Engineer: What surface does this nanobody cover on xyloglucan-specific endo-beta-1,4-glucanase A from Colletotrichum?

The target sequence: MQFSSYLVSAMLAVTAVASPTPVSIDKRATKMCDAFGSVATGGFTIYHNNWGASKATSGSQCTTFESLKSGSVAWSTSWTWAGGQGQVKSYSNVALEKVNKQLSAVKSIPSKWTWSYTGSSIVADVAYDLWLAPSVGANNKYEIMIWLGALGGAGPISSTGKTIDTPTIAGTKWSLYSGPNGDTTVYSFVAPSQIKSFNGDLNLFFTYLTSKQGVAKTNVITSLQAGTEPFSGTNAVFKTSAYTLTVQ

The starting nanobody: QLQLQESGPGLVKPSETLSLTCTVSGGSIKGYKYVWGWIRQPPGKGLEWIGHIADGGHPIYNPSLENRVTISVDTSKNQFSLKLSSVTAADTAVYYCARFNPHSGKIPTGKADYRGQGTLVTVSS

Here is the predicted structure of the unmutated complex.
Amino acid sequence: MQFSSYLVSAMLAVTAVASPTPVSIDKRATKMCDAFGSVATGGFTIYHNNWGASKATSGSQCTTFESLKSGSVAWSTSWTWAGGQGQVKSYSNVALEKVNKQLSAVKSIPSKWTWSYTGSSIVADVAYDLWLAPSVGANNKYEIMIWLGALGGAGPISSTGKTIDTPTIAGTKWSLYSGPNGDTTVYSFVAPSQIKSFNGDLNLFFTYLTSKQGVAKTNVITSLQAGTEPFSGTNAVFKTSAYTLTVQ
Amino acid sequence: QLQLQESGPGLVKPSETLSLTCTVSGGSIKGYKYVWGWIRQPPGKGLEWIGHIADGGHPIYNPSLENRVTISVDTSKNQFSLKLSSVTAADTAVYYCARFNPHSGKIPTGKADYRGQGTLVTVSS
């Protein structure tokens, strides 16, 4: 049941330790290098989430919670991944969970996200990952990704390989793709160029989907996530210097 | 409709190996973005993630169990398996096979999106 094990985890009152090992205490600048781990902060959870690491021929990743200041989260993830061409190795992210609000009841979802990437030969996305289910407690039916960065030719899930629409949302013209992921439908809005400082209302993407793509307004938001999907690269560092999100 | 079903002995002697198989129907283990694994619930306790595996990858295990656990996949039979060696009474639990959506960020603390009915395995001492 434990994602993090190393330097992480404060708020669950997890059972921590055996003597003589010091109990890990407050992890305000907490580094996670195991396959999984998480840090709760300010109503968010930062996940390490190396779920696809086994698809790589070599590499590693560590995710760090840096700070929470006035509701703004800073975090980073450093990685190298080789092999597993076209396959995602992780999704290190900051998440707001158990939202459980119908789309029809949402007034707005203002979010700010400032990020940067350094490293060599990076193939990755930087994306919001938003999840909808038909009702509270049901399995997710829709995954909505908003790609603020598509590095090194990374591309989204697509049934046809082509856009299904090019809507203007929050002042940007997005390339919209759609395709299945198992029993969910994925909608991916891809920015025309990297948006390293995003400021917008995420509900505008839901409004587009309910009016133009047949997503019912009765679907509930289950979680709202923001992070990076690495495919490959060397000595890569993804930094979120500021992240805020509220549901109104 | 995807369905997962556990099979294997319900009683295991101390020091022996617990061995379970999960048969997947209504969908394929082979392929894209999902991971397959095992969780357990000891009597009166919460769920504990044991480990998981993606098709074509190596398994990832709960560190507390990693010295005793093996998870493997047989895609030709659409099955995956659990072996837990050197069992004690503390390993008595309901064992579930499961599919996890890794994009939820909840592996292994999160809810599996599909789970078998569970099978009780008792380690009698």
């Amino acid at each position: 049941m434990q994602f993090s094990s190393y330097l992480v985890s404060a708020m669950l009152a997890v059972t921590a330790v055996a003597s003589p090992t010091p109990v890990s205490i407050d992890k305000r600048a907490t580094k996670m290098c195991d396959a999984f781990g998480s840090v709760a902060t300010g109503g968010f959870t930062i996940y390490h989430n190396n779920w696809g690491a086994s698809k790589a021929t070599s590499g590693s990743q560590c995710t760090t919670f840096e700070s929470l200041k006035s509701g703004s989260v800073a975090w980073s993830t450093s990685w190298t991944w080789a092999g597993g061409q076209g396959q995602v190795k992780s999704y290190s992210n900051v998440a707001l969970e158990k939202v459980n609000k119908q789309l029809s009841a949402v007034k707005s979802i203002p979010s700010k996200w400032t990020w940067s990437y350094t490293g060599s030969s990076i193939v990755a996305d930087v994306a919001y990952d938003l999840w909808l289910a038909p009702s509270v407690g049901a399995n997710n039916k829709y995954e909505i990704m908003i790609w603020l960065g598509a590095l090194g030719g990374a591309g989204p899930i697509s049934s046809t390989g082509k856009t299904i629409d090019t809507p203007t949302i929050a002042g940007t013209k997005w390339s919209l793709y759609s395709g299945p992921n198992g029993d969910t439908t994925v909608y991916s809005f891809v920015a025309p160029s990297q948006i390293k400082s995003f400021n917008g209302d995420l509900n505008l993407f839901f409004t587009y989907l309910t009016s133009k793509q047949g997503v019912a307004k009765t679907n509930v938001i289950t979680s709202l996530q923001a992070g990076t999907e690495p495919f490959s690269g060397t000595n890569a560092v993804f930094k979120t210097s500021a992240y805020t999100l509220t549901v109104q | 409709q995807l369905q997962l079903q556990e099979s294997g002995p319900g009683l295991v002697k101390p020091s022996e190996t617990l061995s379970l198989t999960c048969t997947v129907s209504g969908g394929s283990i082979k392929g894209y973005k999902y991971v397959w694994g095992w969780i357990r619930q000891p009597p009166g306790k919460g769920l504990e993630w044991i480990g998981h595996i993606a098709d074509g990858g190596h398994p990832i295990y709960n560190p507390s169990l990693e010295n005793r656990v093996t998870i493997s996949v047989d895609t030709s039979k659409n099955q995956f398996s659990l072996k837990l060696s050197s069992v004690t009474a503390a390993d008595t639990a309901v064992y579930y096979c499961a599919r996890f959506n890794p994009h939820s960020g909840k592996i292994p603390t999160g809810k599996a999106d599909y789970r078998g009915q569970g099978t009780l395995v008792t380690v009698s001492s």

Analyst: It covers strands rich in acidic and aromatic side chains, along with neighbouring loops and a little helix. Every structure and binding effect here is a prediction and may be mistaken. Residues are numbered sequentially, without an antibody scheme.

Engineer: The first variant is T109F in the binder's CDR3, where threonine has no lasting target contact. What happens?

Analyst: Predicted affinity is about the same, so the parent sequence, our running best, stays. Phenylalanine finds no steady partner either, although a few contacts appear elsewhere.

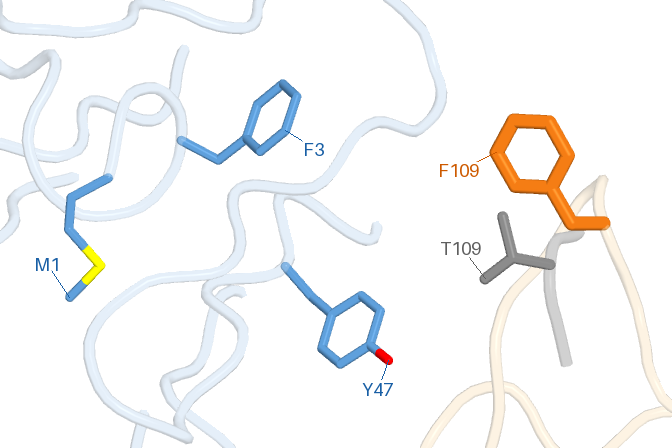
T109F near target M1, F3 and Y47, with the old side chain gray, the new one orange and target residues blue. Dashes in these pictures mark polar contacts in a single prediction; a bond that most other predictions lack is treated as absent in the text.

Engineer: And I60F with H103V? I60 in CDR2 grazes target F36 and W51, while H103 in CDR3 hydrogen-bonds to target D129, E143 and E229.

Analyst: Computed binding goes down, and no reliable pose emerges. Valine cannot hydrogen-bond to those acids, a plausible cause, though I60F may contribute.

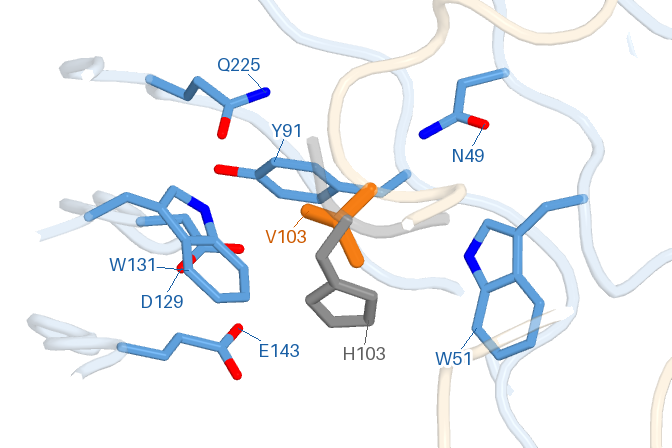
H103V among target Y91, D129, W131 and E143.

Engineer: What about H52R, K111V and D113G? H52 in CDR2 rests against target F36. In CDR3, K111 has no steady partner and D113 makes a backbone hydrogen bond to target N139.

Analyst: This is a poorer predicted binder, with an uncertain placement. Arginine may fit badly against the aromatic ring, or glycine may loosen CDR3.

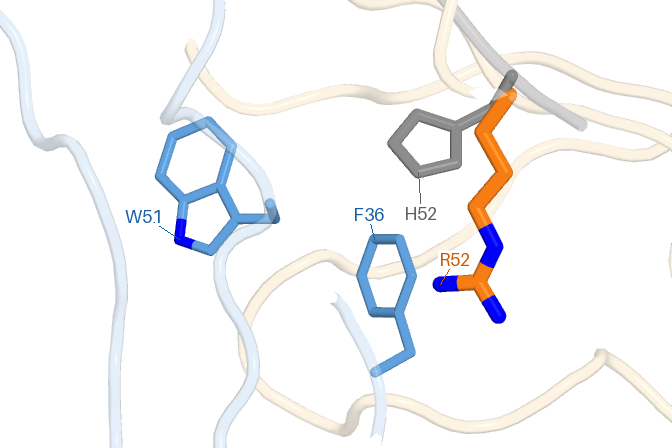
H52R beside target F36 and W51.

Engineer: Next, K106W and D113H. K106 in CDR3 forms a salt bridge with target E97, and D113 has that backbone bond.

Analyst: Predicted affinity is lower. There is no dependable structure to inspect, but tryptophan cannot keep the charge pair, which could explain part of the drop.

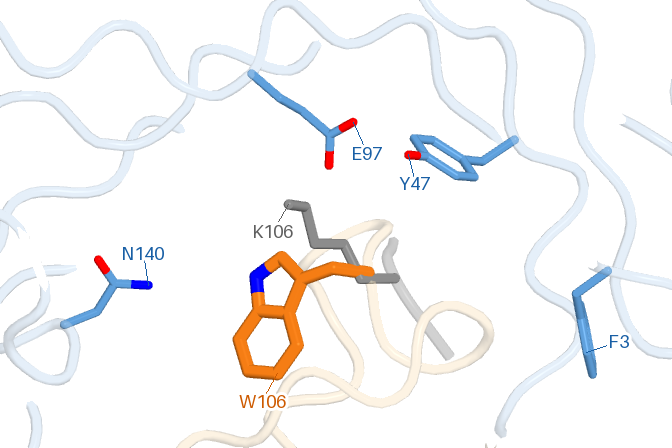
K106W near target Y47, E97 and N140.

Engineer: How about K33V with H103L? K33 in CDR1 lies against target I157 and N181, and H103 meets the three acids.

Analyst: Computed binding falls sharply, and the pose is unresolved. Both changes put hydrocarbon near an acidic surface. H103 is again a suspect, though it never changes alone.

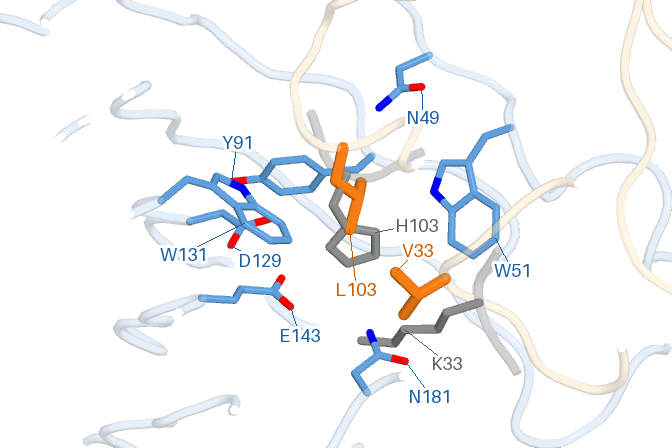
H103L and K33V with target W51, D129, E143 and N181.

Engineer: What does H58R do? This CDR2 histidine touches target S54, in the helix, and makes a backbone hydrogen bond to it.

Analyst: Computed binding goes up, and this becomes the parent sequence. Arginine keeps those contacts and adds a hydrogen bond to the backbone of target S54. Its long reach and several donors probably suit the exposed carbonyls there.

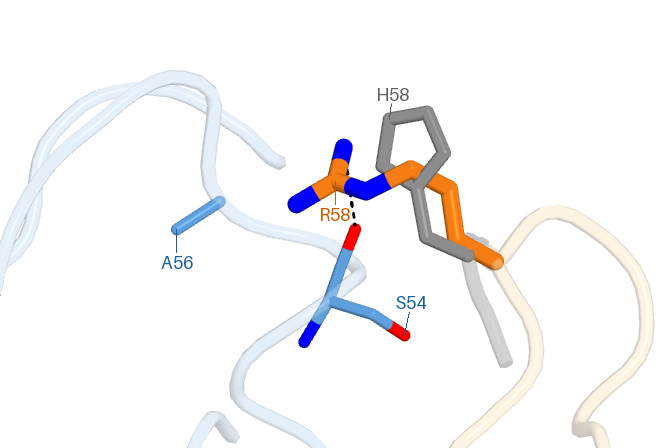
H58R beside target S54 and A56.

Engineer: Now Y34L, N101H and K111E. Y34 in CDR1 touches target N181 and hydrogen-bonds to target T184, N101 in CDR3 lies against target W131, and K111 remains unpaired.

Analyst: The variant is a better predicted binder, so all three carry forward. Leucine nestles against target N181 and G182, histidine stays on target W131, and glutamate has no steady contact. Binder K33, H52 and A54 also gain contacts with target W51. The smaller leucine may let the loops settle differently, but no single change can take the credit.

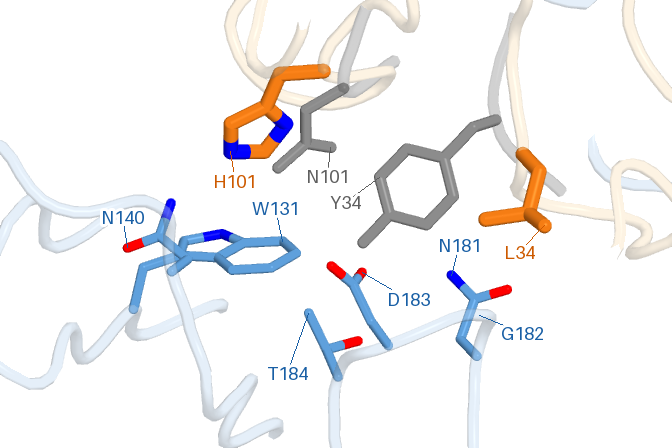
Y34L and N101H near target W131, N181, G182 and T184.

Engineer: And S104H? This CDR3 serine only brushes target Y47, N49 and E97.

Analyst: Predicted affinity is lower than for the parent sequence. Histidine reaches additionally toward target N140, S223 and Q225 but engages none firmly, so it may add bulk for little return.

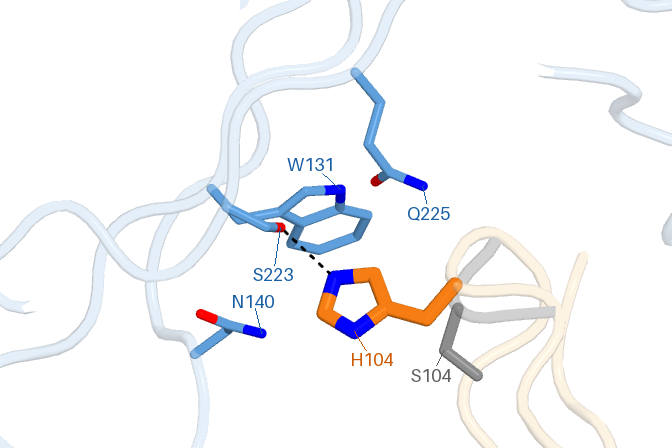
S104H among target W131, N140, S223 and Q225.

Engineer: What about I60L with H101N, which restores the asparagine? I60 now touches target S54, and H101 target W131.

Analyst: Predicted affinity is higher, and both enter the parent sequence. Each position keeps its partner. Elsewhere, binder W49 gains contact with target F36, binder H52 with target W51 and binder H103 with target E143, while binder K33 loses a salt bridge to that acid. A subtle repacking is possible, but the contacts don't reveal which change matters.

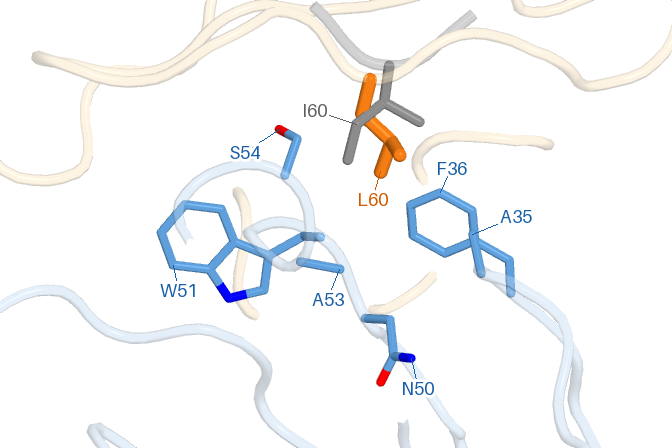
I60L near target A35, F36, W51 and S54.

Engineer: Then G105I and K106F in CDR3? G105 skims target F36, Y47 and N49, while K106 leans on target Y47 and pairs with target E97.

Analyst: That makes a much poorer predicted binder. Isoleucine finds no stable contact. Phenylalanine meets target F36, S38 and Y47, but the salt bridge goes, as does the bond from binder H103 to target E143. The new packing apparently cannot offset those losses or the replacement of glycine.

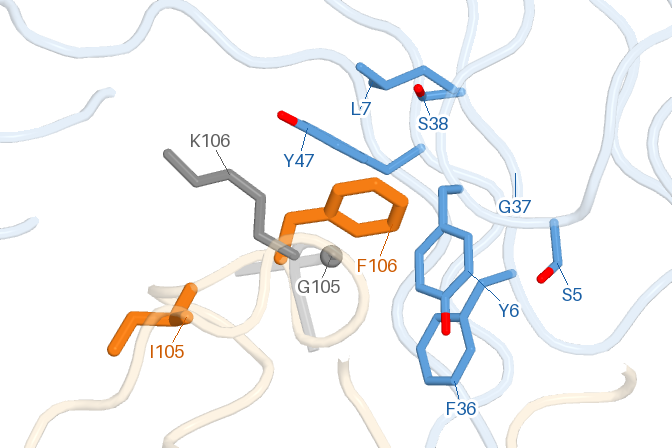
K106F and G105I with target F36, S38 and Y47.

Engineer: How do L60D and G105Y fare? L60 sits against target S54, and G105 has only those light contacts.

Analyst: Computed binding drops steeply. Aspartate hydrogen-bonds to target S54 and tyrosine lies on target F36, but binder P108 loses that same ring and binder H52 stops packing against target W51. Tyrosine may displace existing packing, and a charge near these aromatics could also be costly.

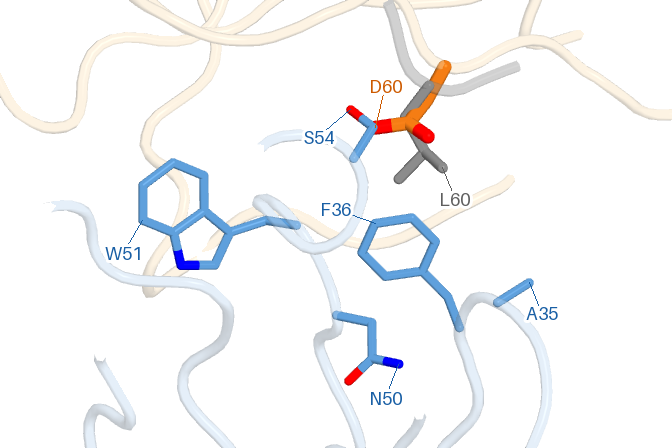
L60D near target F36, W51 and S54.

Engineer: Consider G56P, G105R and D113N. G56 in CDR2 grazes target Q87, G105 lies by target Y47, and D113 has its backbone bond to target N139.

Analyst: Predicted affinity is far lower, with no trustworthy pose. Replacing two glycines could strain the loops, though that is only inference.

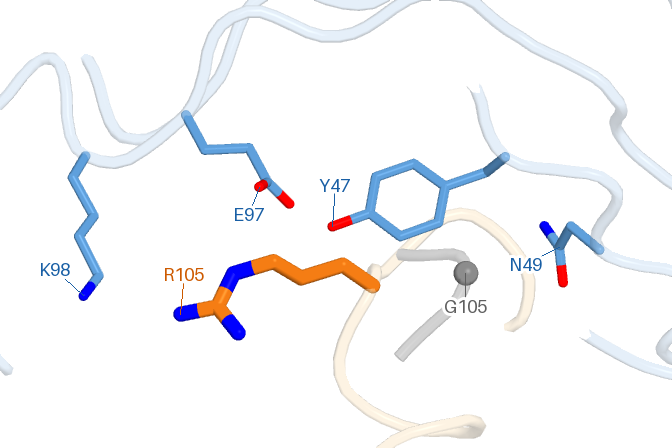
G105R with target Y47, N49, E97 and K98.

Engineer: And P108L alone? This CDR3 proline rests on target F36.

Analyst: Computed binding goes down a long way. Leucine still touches that ring, while binder K33 loses target W51. The contacts hardly explain so large an effect; proline's rigidity may hold the loop in shape.

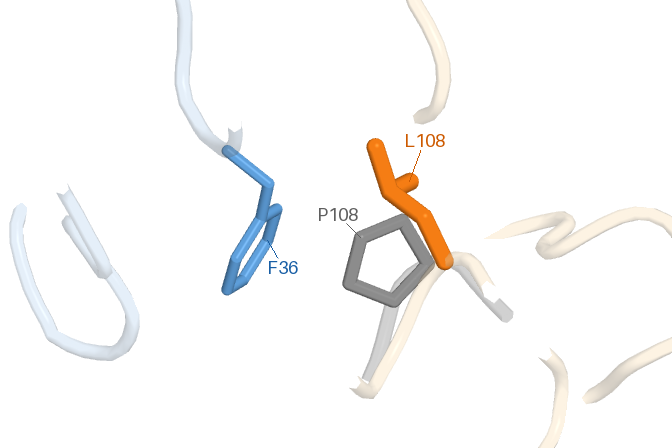
P108L beside target F36.

Engineer: What of R58I, N101H and G105S? R58 now bonds to the backbones of target S54 and A56, N101 touches target W131, and G105 skims target F36.

Analyst: It is a far poorer predicted binder and cannot be placed reliably. Isoleucine lacks arginine's donors, and even serine may be too large at 105. Histidine at 101 appears in an earlier parent sequence, but its share is unknown.

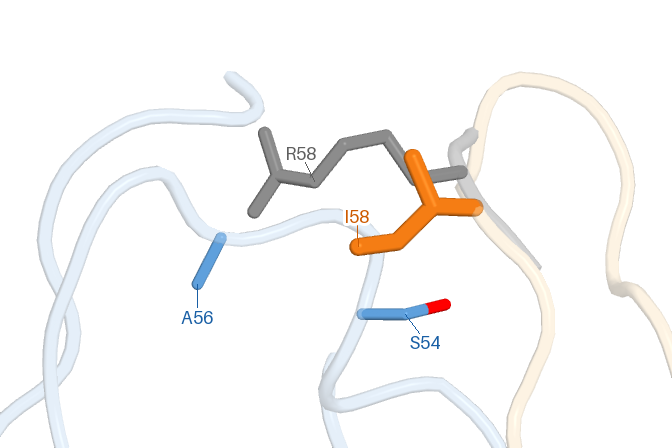
R58I beside target S54 and A56.

Engineer: What happens with Y32R, L60Y and S104Q? Y32 in CDR1 contacts target I157, L60 target S54, and S104 lightly meets target Y47, N49, E97 and Q225.

Analyst: Predicted affinity is much lower. Arginine keeps target I157 and bonds to the backbone of target G155, tyrosine shifts to target A35, and glutamine bonds to target S223. Binder H52 loses its packing against target W51. The new hydrogen bonds may not repay the cost of fitting longer side chains.

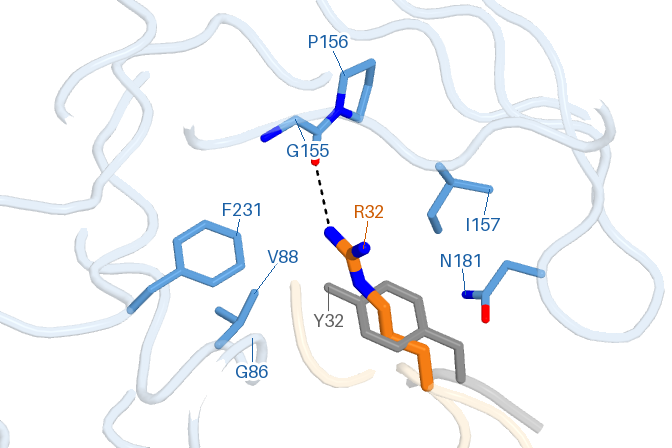
Y32R near target G155, I157, N181 and F231.

Engineer: Which design comes out best overall?

Analyst: The one carrying Y34L, H58R, I60L and K111E. It is a far better predicted binder than the start, with a confidently modelled interface.

Its sequence: QLQLQESGPGLVKPSETLSLTCTVSGGSIKGYKLVWGWIRQPPGKGLEWIGHIADGGRPLYNPSLENRVTISVDTSKNQFSLKLSSVTAADTAVYYCARFNPHSGKIPTGEADYRGQGTLVTVSS

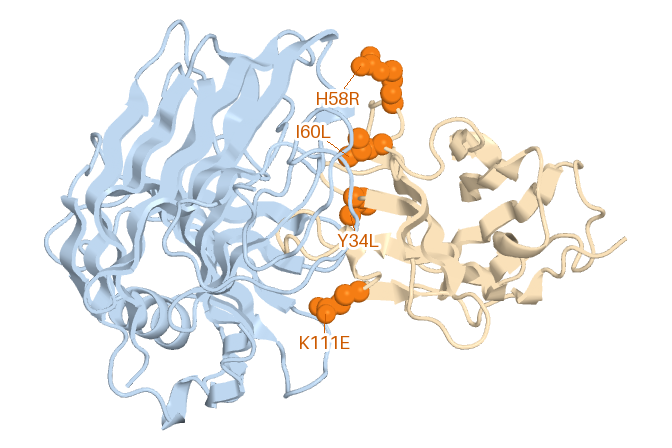
The final complex, with the target pale blue, the binder pale orange and side chains that differ from the start as orange spheres.

Engineer: So what does this target want from a binder?

Analyst: The predictions favor donors and positive charges facing its acids. Binder H103 bonds to target D129, E143 and E229, while binder K33, R99 and K106 pair with target E229, D183 and E97, respectively. They also favor covering its aromatics: target F36 with binder W49, H52, I107 and P108, and target W51 with binder K33, V35, H52 and P102.

Elsewhere on the binder, they favor arginine at 58 for backbone hydrogen bonds and, less certainly, leucines at 34 and 60. In CDR3 they favor keeping proline at 108, a small residue at 104 and probably glycine at 105, whose replacements all come with other changes. What they disfavor is adding bulk to that stretch or trading the acids' polar partners for hydrophobic side chains.